# Reading a minibinder interface on a radical SAM protein

A phenylalanine in a surface loop, right beside a tyrosine, was the landmark of this site on a radical SAM protein from the Bacteroidota/Chlorobiota group. The site also took in a short strand, other loops and one face of a helix. The binder was a 93-residue minibinder that met it with strands and loops.

Target sequence: MNSIDRLYERLKNCDICPHSCNVNRLEGETGTCGMTAELVVASYGPHFGEEPELVGYFGSGTIFLSGCNLLCVFCQNYTISHCREGRIYSVSELVDVMLRLQEIGCHNINFVTPTHYAPQLAKAIVEAKSLGLTIPIVYNSSGYDKVDTLRELEGLIDIYMPDLKFVSPEKSEIYTEASDYFTYASAALIEMYRQVGNLVVRNGIARRGLIIRHLILPDNQSDTIEIIDFIAENIGTDVYLNLMDQYYPRYYAYQYPKISRSIIPEEYKYYIDYAKSKGFWNPKYIYSQV

Starting binder: MKTFKITVNGVEVDVTVDGTEPGNAEFKDLKGDRVDIAIHRPEDDKFEVNVVVLDKDDDIDKWAFVRVTIDVAEKGKEFVFKIPYMDATIKLQ

The two are predicted to dock like this:
């Protein structure tokens, strides 16, 4: 049984992501992510709102997938993640989209959020490569991933781009209902780094490697110091780390007083200065988002 | 600073490339389709121009694109493309 068949078998008692809901998605049941075995695509096209190395000159070929296995109360894409907008695609139709994004000049195929679709995406990636896909595959996830699932994807993913959102079980419980977030996200990050290493950039364009995203929440609600320390001690300080300052309360965030505001410049500067003091700031890799 | 005059499906735009920064534009054509233009300068005397039309109803069989390299020496020459779903002209001014 190859890795694709093994991944599909796991949908019968789904344990693809850390929730391990044990539902039979092949028979139409759903768990936390809200999806059956059907591949649901919300939208796709060239996207220019990612890191400069992914966007390049002609855009990131972004495919927004419906559902999400981590249901953040502040989700910026809640209509896709929580309301599960989209249309059912066959694997073959997804492959056609991937090849078209390459044809029009996109620098990569950027899957958002891929975690709960690991079997379908593995099949699509293998088929697309057999049909001439040569641009990198980006796995853009919440970080709430399972190491044994990531190992079944080894060799198919060129660029891992996980969030690392929380350290505290209490905070991840409050904001995502997943108190075990860091246990799984930290292990997943280490496995992603093992598979692909530090980011390799050629002529300003990312080709392979790890990009870590951390969205800074107000009042230290995203454990930013602890996140920086963990990465420094377990991955290193020359990794591509994007400390993101663009948090804005969305969805149910206004019901949570400590995150009912954007961060202020002084908060951002504090964390940037801390990361620099740890050795993180390589001007080439860690300069801010626009 | 170099400026391109580009027309796509009835809509005309100017796209400027200044130094090493790429030039780009995004707009809707008269049919409502999304048009993306990106101009990259890989060498001092060469421009790569990419024009993409994306169907407003997400039918990928109706996407169209052209990619052309234009030399500074070709200033003033009008490049004309008539392909399914795209009627475009590109000119380095």
């Amino acid at each position: 049984m190859n890795s694709i068949d093994r991944l599909y078998e796991r949908l019968k008692n789904c344990d693809i992501c850390p929730h391990s809901c044990n539902v039979n998605r092949l028979e139409g049941e759903t768990g936390t992510c809200g999806m059956t075995a059907e591949l649901v695509v919300a939208s796709y096209g060239p996207h220019f709102g990612e890191e400069p190395e992914l966007v390049g000159y002609f855009g990131s070929g972004t495919i927004f997938l419906s559902g999400c296995n981590l249901l953040c109360v502040f989700c910026q894409n809640y209509t896709i993640s929580h309301c599960r907008e989209g249309r059912i695609y066959s694997v073959s139709e997804l492959v056609d989209v991937m090849l078209r994004l390459q044809e029009i000049g996109c620098h990569n195929i950027n899957f958002v959020t891929p975690t709960h679709y690991a079997p379908q995406l593995a099949k699509a990636i293998v088929e697309a490569k057999s049909l001439g896909l040569t641009i990198p595959i980006v796995y853009n996830s919440s970080g709430y991933d399972k190491v044994d699932t990531l190992r079944e994807l080894e060799g198919l993913i060129d660029i891992y781009m996980p969030d690392l959102k929380f350290v505290s079980p209490e905070k991840s419980e409050i904001y995502t209902e997943a108190s075990d977030y860091f246990t799984y996200a930290s292990a997943a990050l280490i496995e992603m780094y093992r598979q692909v290493g530090n980011l390799v950039v050629r002529n300003g364009i990312a080709r392979r490697g790890l990009i870590i995203r951390h969205l800074i929440l107000p009042d230290n609600q995203s454990d930013t110091i602890e996140i920086i320390d963990f990465i420094a001690e377990n991955i290193g300080t020359d990794v591509y780390l994007n400390l993101m300052d663009q948090y804005y309360p969305r969805y149910y965030a206004y019901q949570y007083p400590k995150i009912s505001r954007s961060i202020i410049p002084e908060e951002y500067k504090y964390y940037i200065d801390y990361a620099k003091s740890k050795g993180f700031w390589n001007p080439k890799y860690i300069y801010s988002q626009v | 600073m170099k400026t391109f005059k580009i027309t796509v499906n009835g809509v005309e735009v100017d796209v400027t490339v200044d130094g090493t920064e790429p030039g780009n534009a995004e707009f809707k054509d008269l049919k409502g389709d999304r048009v993306d233009i990106a101009i990259h300068r890989p060498e001092d005397d060469k421009f790569e121009v990419n024009v993409v039309v994306l169907d407003k109803d997400d039918d990928i069989d109706k996407w169209a694109f052209v990619r052309v390299t234009i030399d500074v020496a070709e200033k003033g020459k009008e490049f004309v493309f008539k392909i399914p779903y795209m009627d475009a002209t590109i000119k380095l001014q």

All structures and binding effects described here came from computational prediction, and none was measured at the bench. Each design was made from the best one so far, called the reference, and compared with it.

## The side facing the target helix

F65V, in the binder's sixth strand, was predicted to be harmless but no improvement, so it was not kept. The phenylalanine had rested against E103 and I104 in the target helix, while valine reached only I104. This suggested that the E103 contact was dispensable as long as a nonpolar side chain still met the isoleucine.

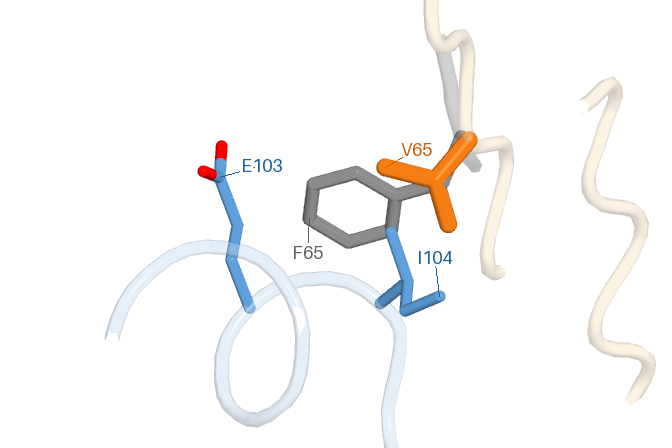
F65V beside target E103 and I104, with the old side chain in gray, the new one in orange and target residues in blue. The close-ups each come from a single predicted structure, whose polar contacts are dashed; the text counts only contacts that most of the models share.

D61F, in the binder loop before that strand, was predicted to bind far worse. The aspartate had made no steady contact with the target, yet with phenylalanine the binder could not be placed reliably. The contacts did not explain this, though the loop may have needed a small polar residue to hold its shape.

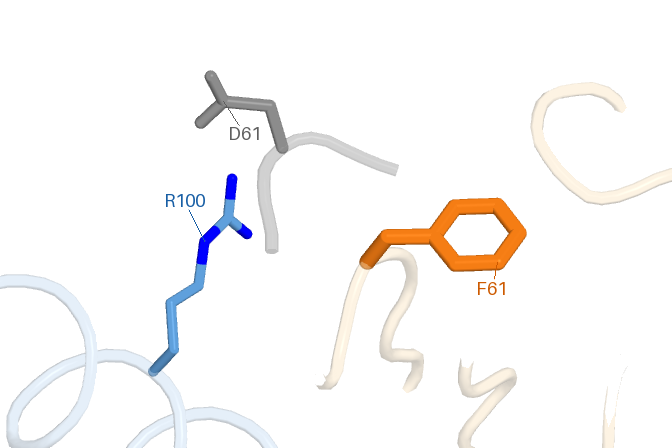
D61F near target R100, with the variant laid onto the reference pose.

## Around the target's aromatic loops

The predicted effect of H40I, in the binder's fourth strand, was negative. Histidine had lain against target Y57 and F58, and the isoleucine design had no dependable binding pose. A flat ring probably fitted this aromatic pair better than a branched aliphatic side chain.

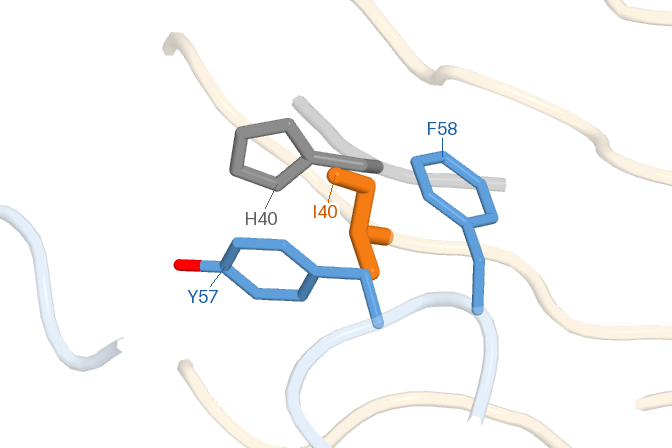
H40I with target Y57 and F58.

N50V, in the fifth strand, decreased predicted affinity. The binder's asparagine had touched target F58 while hydrogen bonding to the backbone of target I104, and with valine the docking became uncertain. Valine is similar in size, but its side chain cannot form that bond, a likely reason for the loss.

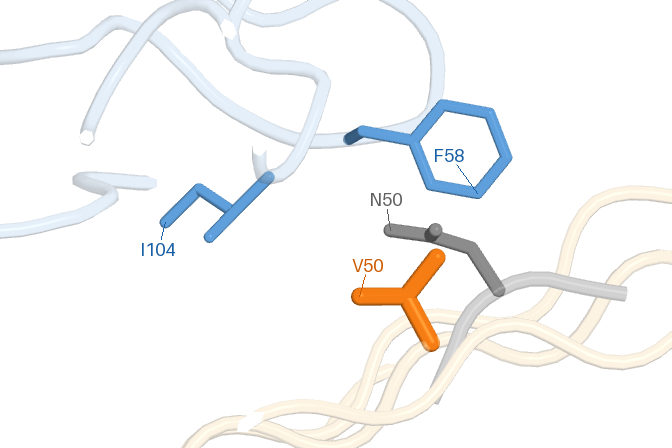
N50V with target F58 and I104.

N50D was predicted to be very harmful, and it too left the binder's position unresolved. Aspartate keeps the shape of asparagine but trades the amide's hydrogen bond donor for a negative charge. If the partner on target I104 was the carbonyl oxygen, an attraction would have become a repulsion.

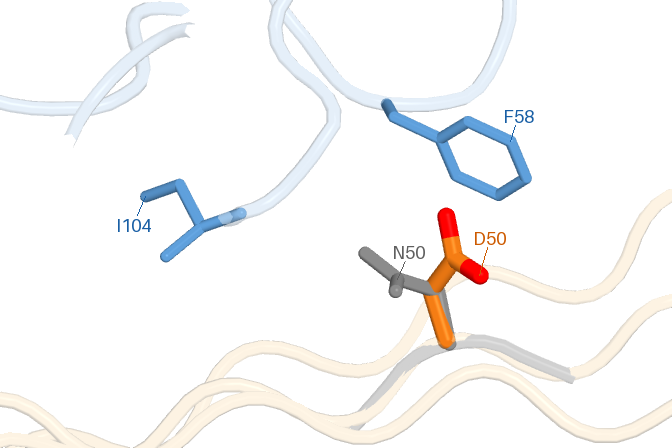
N50D laid onto the reference pose, with target F58 and I104.

R67M, in the sixth strand, was far inferior by the score. The binder's arginine had only grazed target F58, but the methionine design yielded no trustworthy complex. So faint a contact could not account for the result; the charge or hydrogen bonding capacity of arginine may have mattered.

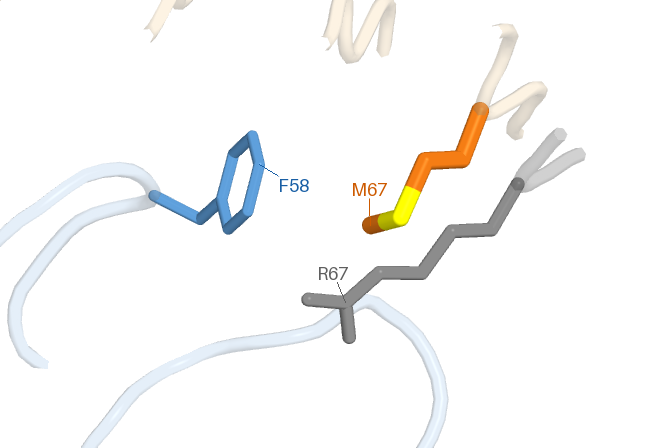
R67M next to target F58.

N24H, in the third strand, was predicted to bind better and became the reference. Asparagine had had no stable partner on the target, whereas histidine settled against target F48. Binder A38 also gained contact with F48. The ring plausibly extended the interface over an aromatic side chain that had been little used.

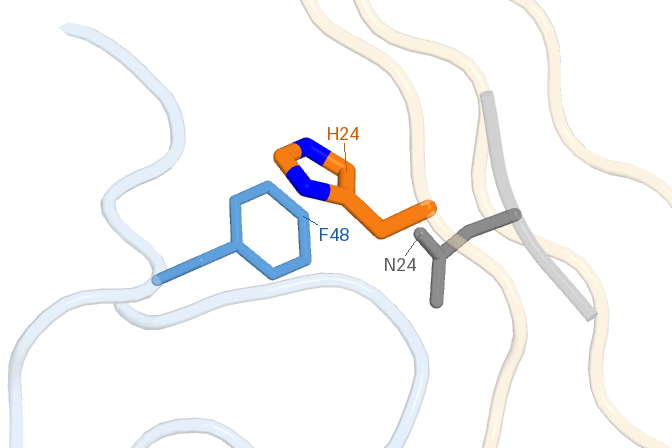
N24H next to target F48.

H40V, made on this new reference, was predicted to be harmful. Valine still touched target Y57 but no longer reached F58. Binder P22 also lost its contact with target Y57, and binder N50 its hydrogen bond to the target I104 backbone. Together with H40I, this suggested that the histidine ring helped seat the surrounding patch in a way these branched residues could not.

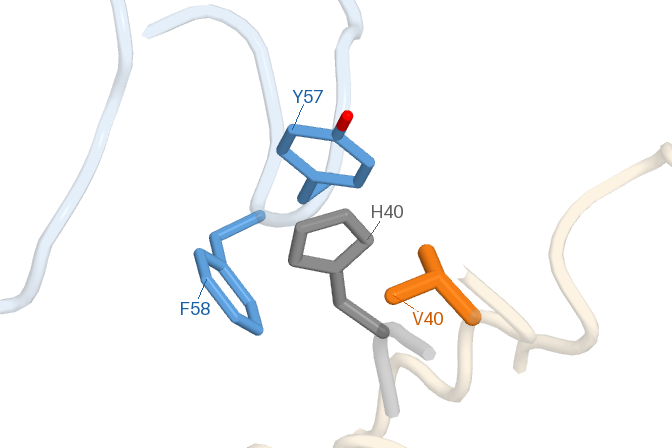
H40V with target Y57 and F58.

## Across the binder's central strands

Predicted affinity fell with R34W, in the fourth strand. The binder's arginine had donated a hydrogen bond to the backbone of target P46, while tryptophan found no lasting contact. Its rigid ring presumably could not put a donor where the long, flexible arginine had.

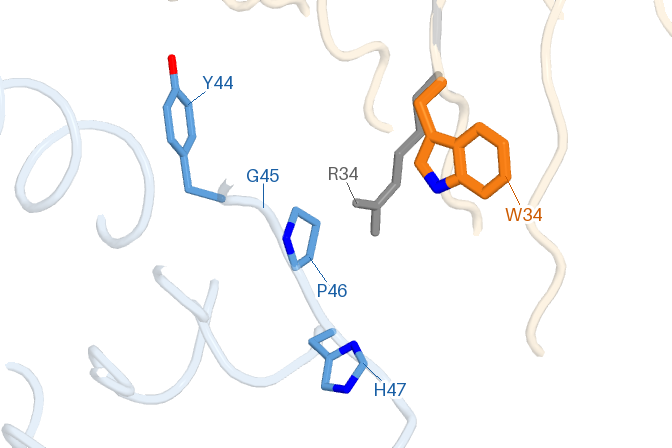
R34W with target Y44, G45, P46 and H47.

The N50F design was predicted to bind far worse. Phenylalanine pressed against target F58 and I104, but the hydrogen bond to the I104 backbone was gone. Nonpolar contact apparently did not make up for it, and the added bulk may have hurt too. Valine, aspartate and phenylalanine all lacked the side-chain donor of asparagine.

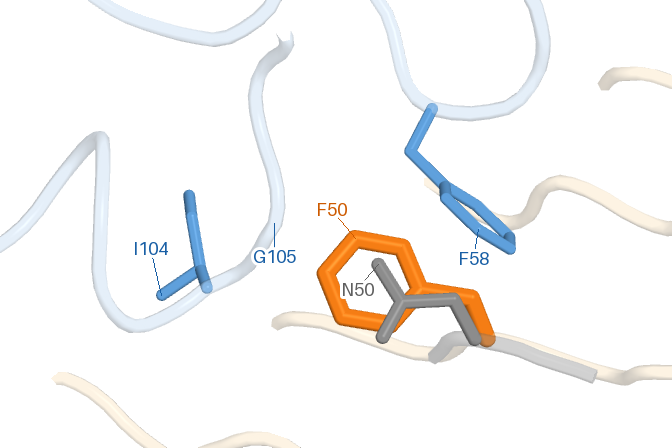
N50F among target F58, I104 and G105.

D36F, in the fourth strand, had a large positive predicted effect and was carried forward with N24H. Aspartate had only brushed target P46 and F48, whereas phenylalanine packed against P46. Aromatic rings pair well with proline, and removing a charge from this nonpolar patch probably helped as well.

Nearby contacts shifted. Binder R34 moved its hydrogen bond from the backbone of target P46 to that of Y44, binder L54 gained contact with Y44, and the backbone of binder D57 bonded to target R87. Meanwhile, target Y44 lost its hydrogen bond with the binder's D58 backbone and its packing with binder I60. The gain may therefore have reflected a resettling of the interface as well as the new ring.

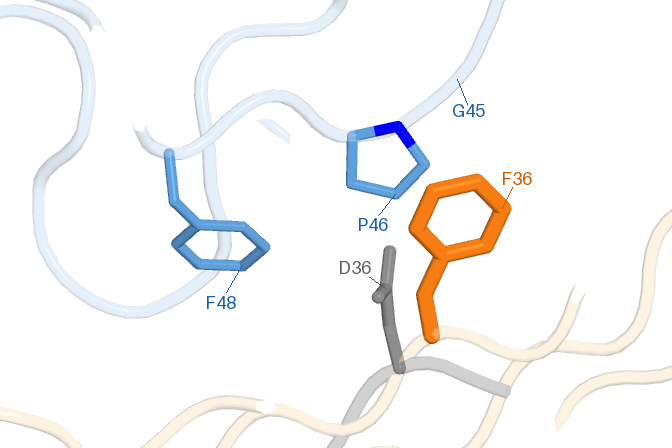
D36F with target G45, P46 and F48.

## From the target strand back to the helix

D58N, in a binder loop, was predicted to be helpful and joined the reference. Aspartate had made only glancing contact with target A42, Y44, R87 and Y89. Asparagine hydrogen bonded to the A42 backbone, and its own backbone bonded to Y89. Farther away, binder R67 gained a hydrogen bond to the target I104 backbone. The amide likely supplied a donor that the target strand could accept and aspartate could not offer.

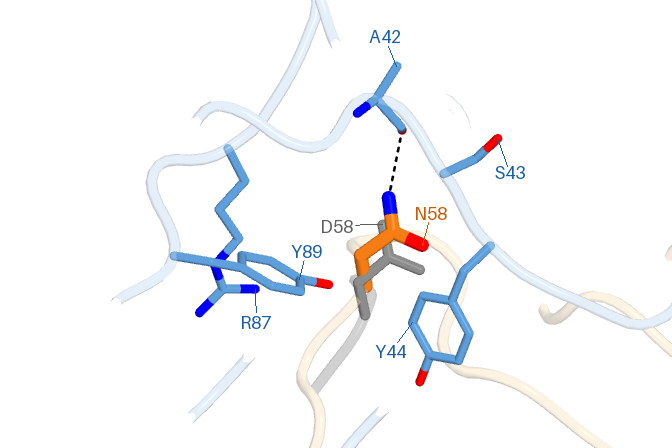
D58N with target A42, S43, Y44, R87 and Y89.

R34Q sharply decreased predicted affinity. Arginine had bonded to the target Y44 backbone, but glutamine made no consistent contact. Binder L54 lost its packing on target Y44, and binder D57 and N58 lost their bonds to target R87 and A42, respectively. New contacts, from binder N58 to target Y44 and from binder I60 to target D96 and V97, did not compensate. Glutamine and tryptophan can both donate hydrogen bonds, so the reach or charge of arginine seemed to be what counted.

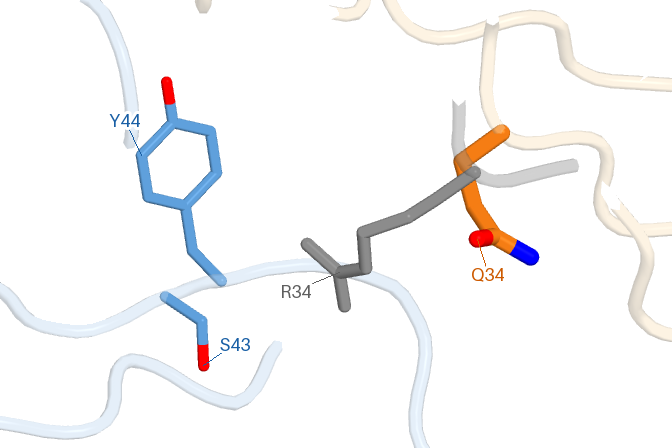
R34Q with target S43 and Y44.

F65H was far inferior to the reference by the score. Phenylalanine had by then been packing only on target I104, while histidine touched both E103 and I104. Binder N58 and W63 gained contact with target Y44, and binder I60 with target D96, but the same L54, D57 and N58 interactions were lost as with R34Q. Since valine had been tolerated, albeit on an earlier reference, polarity beside the target's isoleucine was a likelier problem than reduced size.

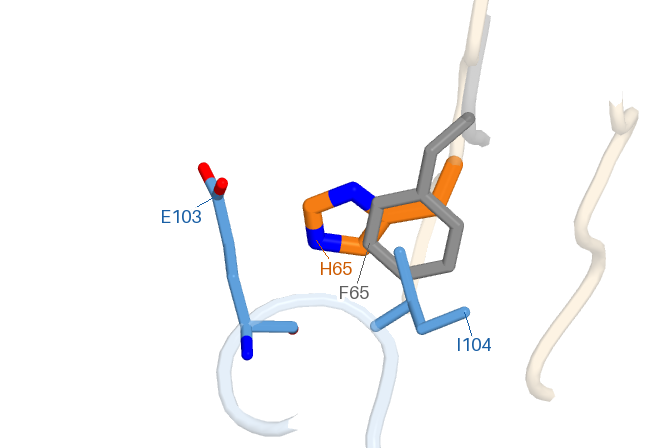
F65H beside target E103 and I104.

## The interface as a whole

The best design was N24H/D36F/D58N. It was predicted to bind far better than the starting binder, and its interface was modelled with confidence.

Final binder: MKTFKITVNGVEVDVTVDGTEPGHAEFKDLKGDRVFIAIHRPEDDKFEVNVVVLDKDNDIDKWAFVRVTIDVAEKGKEFVFKIPYMDATIKLQ

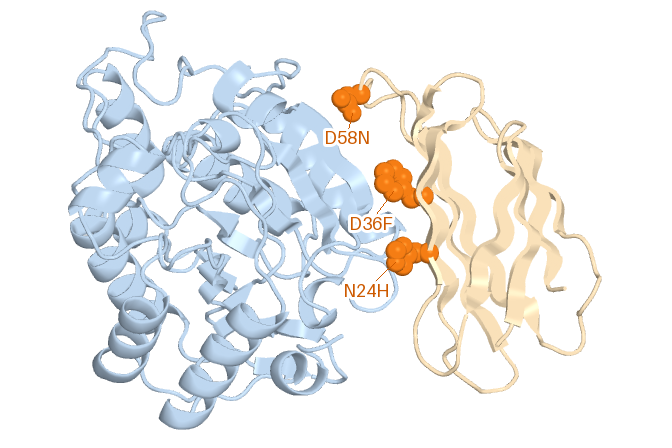
The final complex, with the target in pale blue, the binder in pale orange and the side chains of N24H/D36F/D58N as orange spheres.

The predictions favored rings against the target's rings: binder H24 on target F48, binder F36 on target P46, and binder H40 on target Y57 and F58. At binder position 65, facing target I104, they preferred a nonpolar side chain. Binder I60 and W63 also lay against the target helix, but were never varied.

They also favored side-chain donors aimed at the target backbone: a long arginine at binder position 34 for target Y44, asparagine at 58 for target A42, and asparagine at 50 with arginine at 67 for target I104.

The binder changes to avoid, by these predictions, were removing those donors, swapping R34 for a shorter or stiffer one, putting a branched aliphatic residue at 40 or histidine at 65, and replacing the loop's D61 with phenylalanine. Added hydrophobic bulk was favored opposite the target's proline, but not where it displaced a side chain bonded to the target backbone.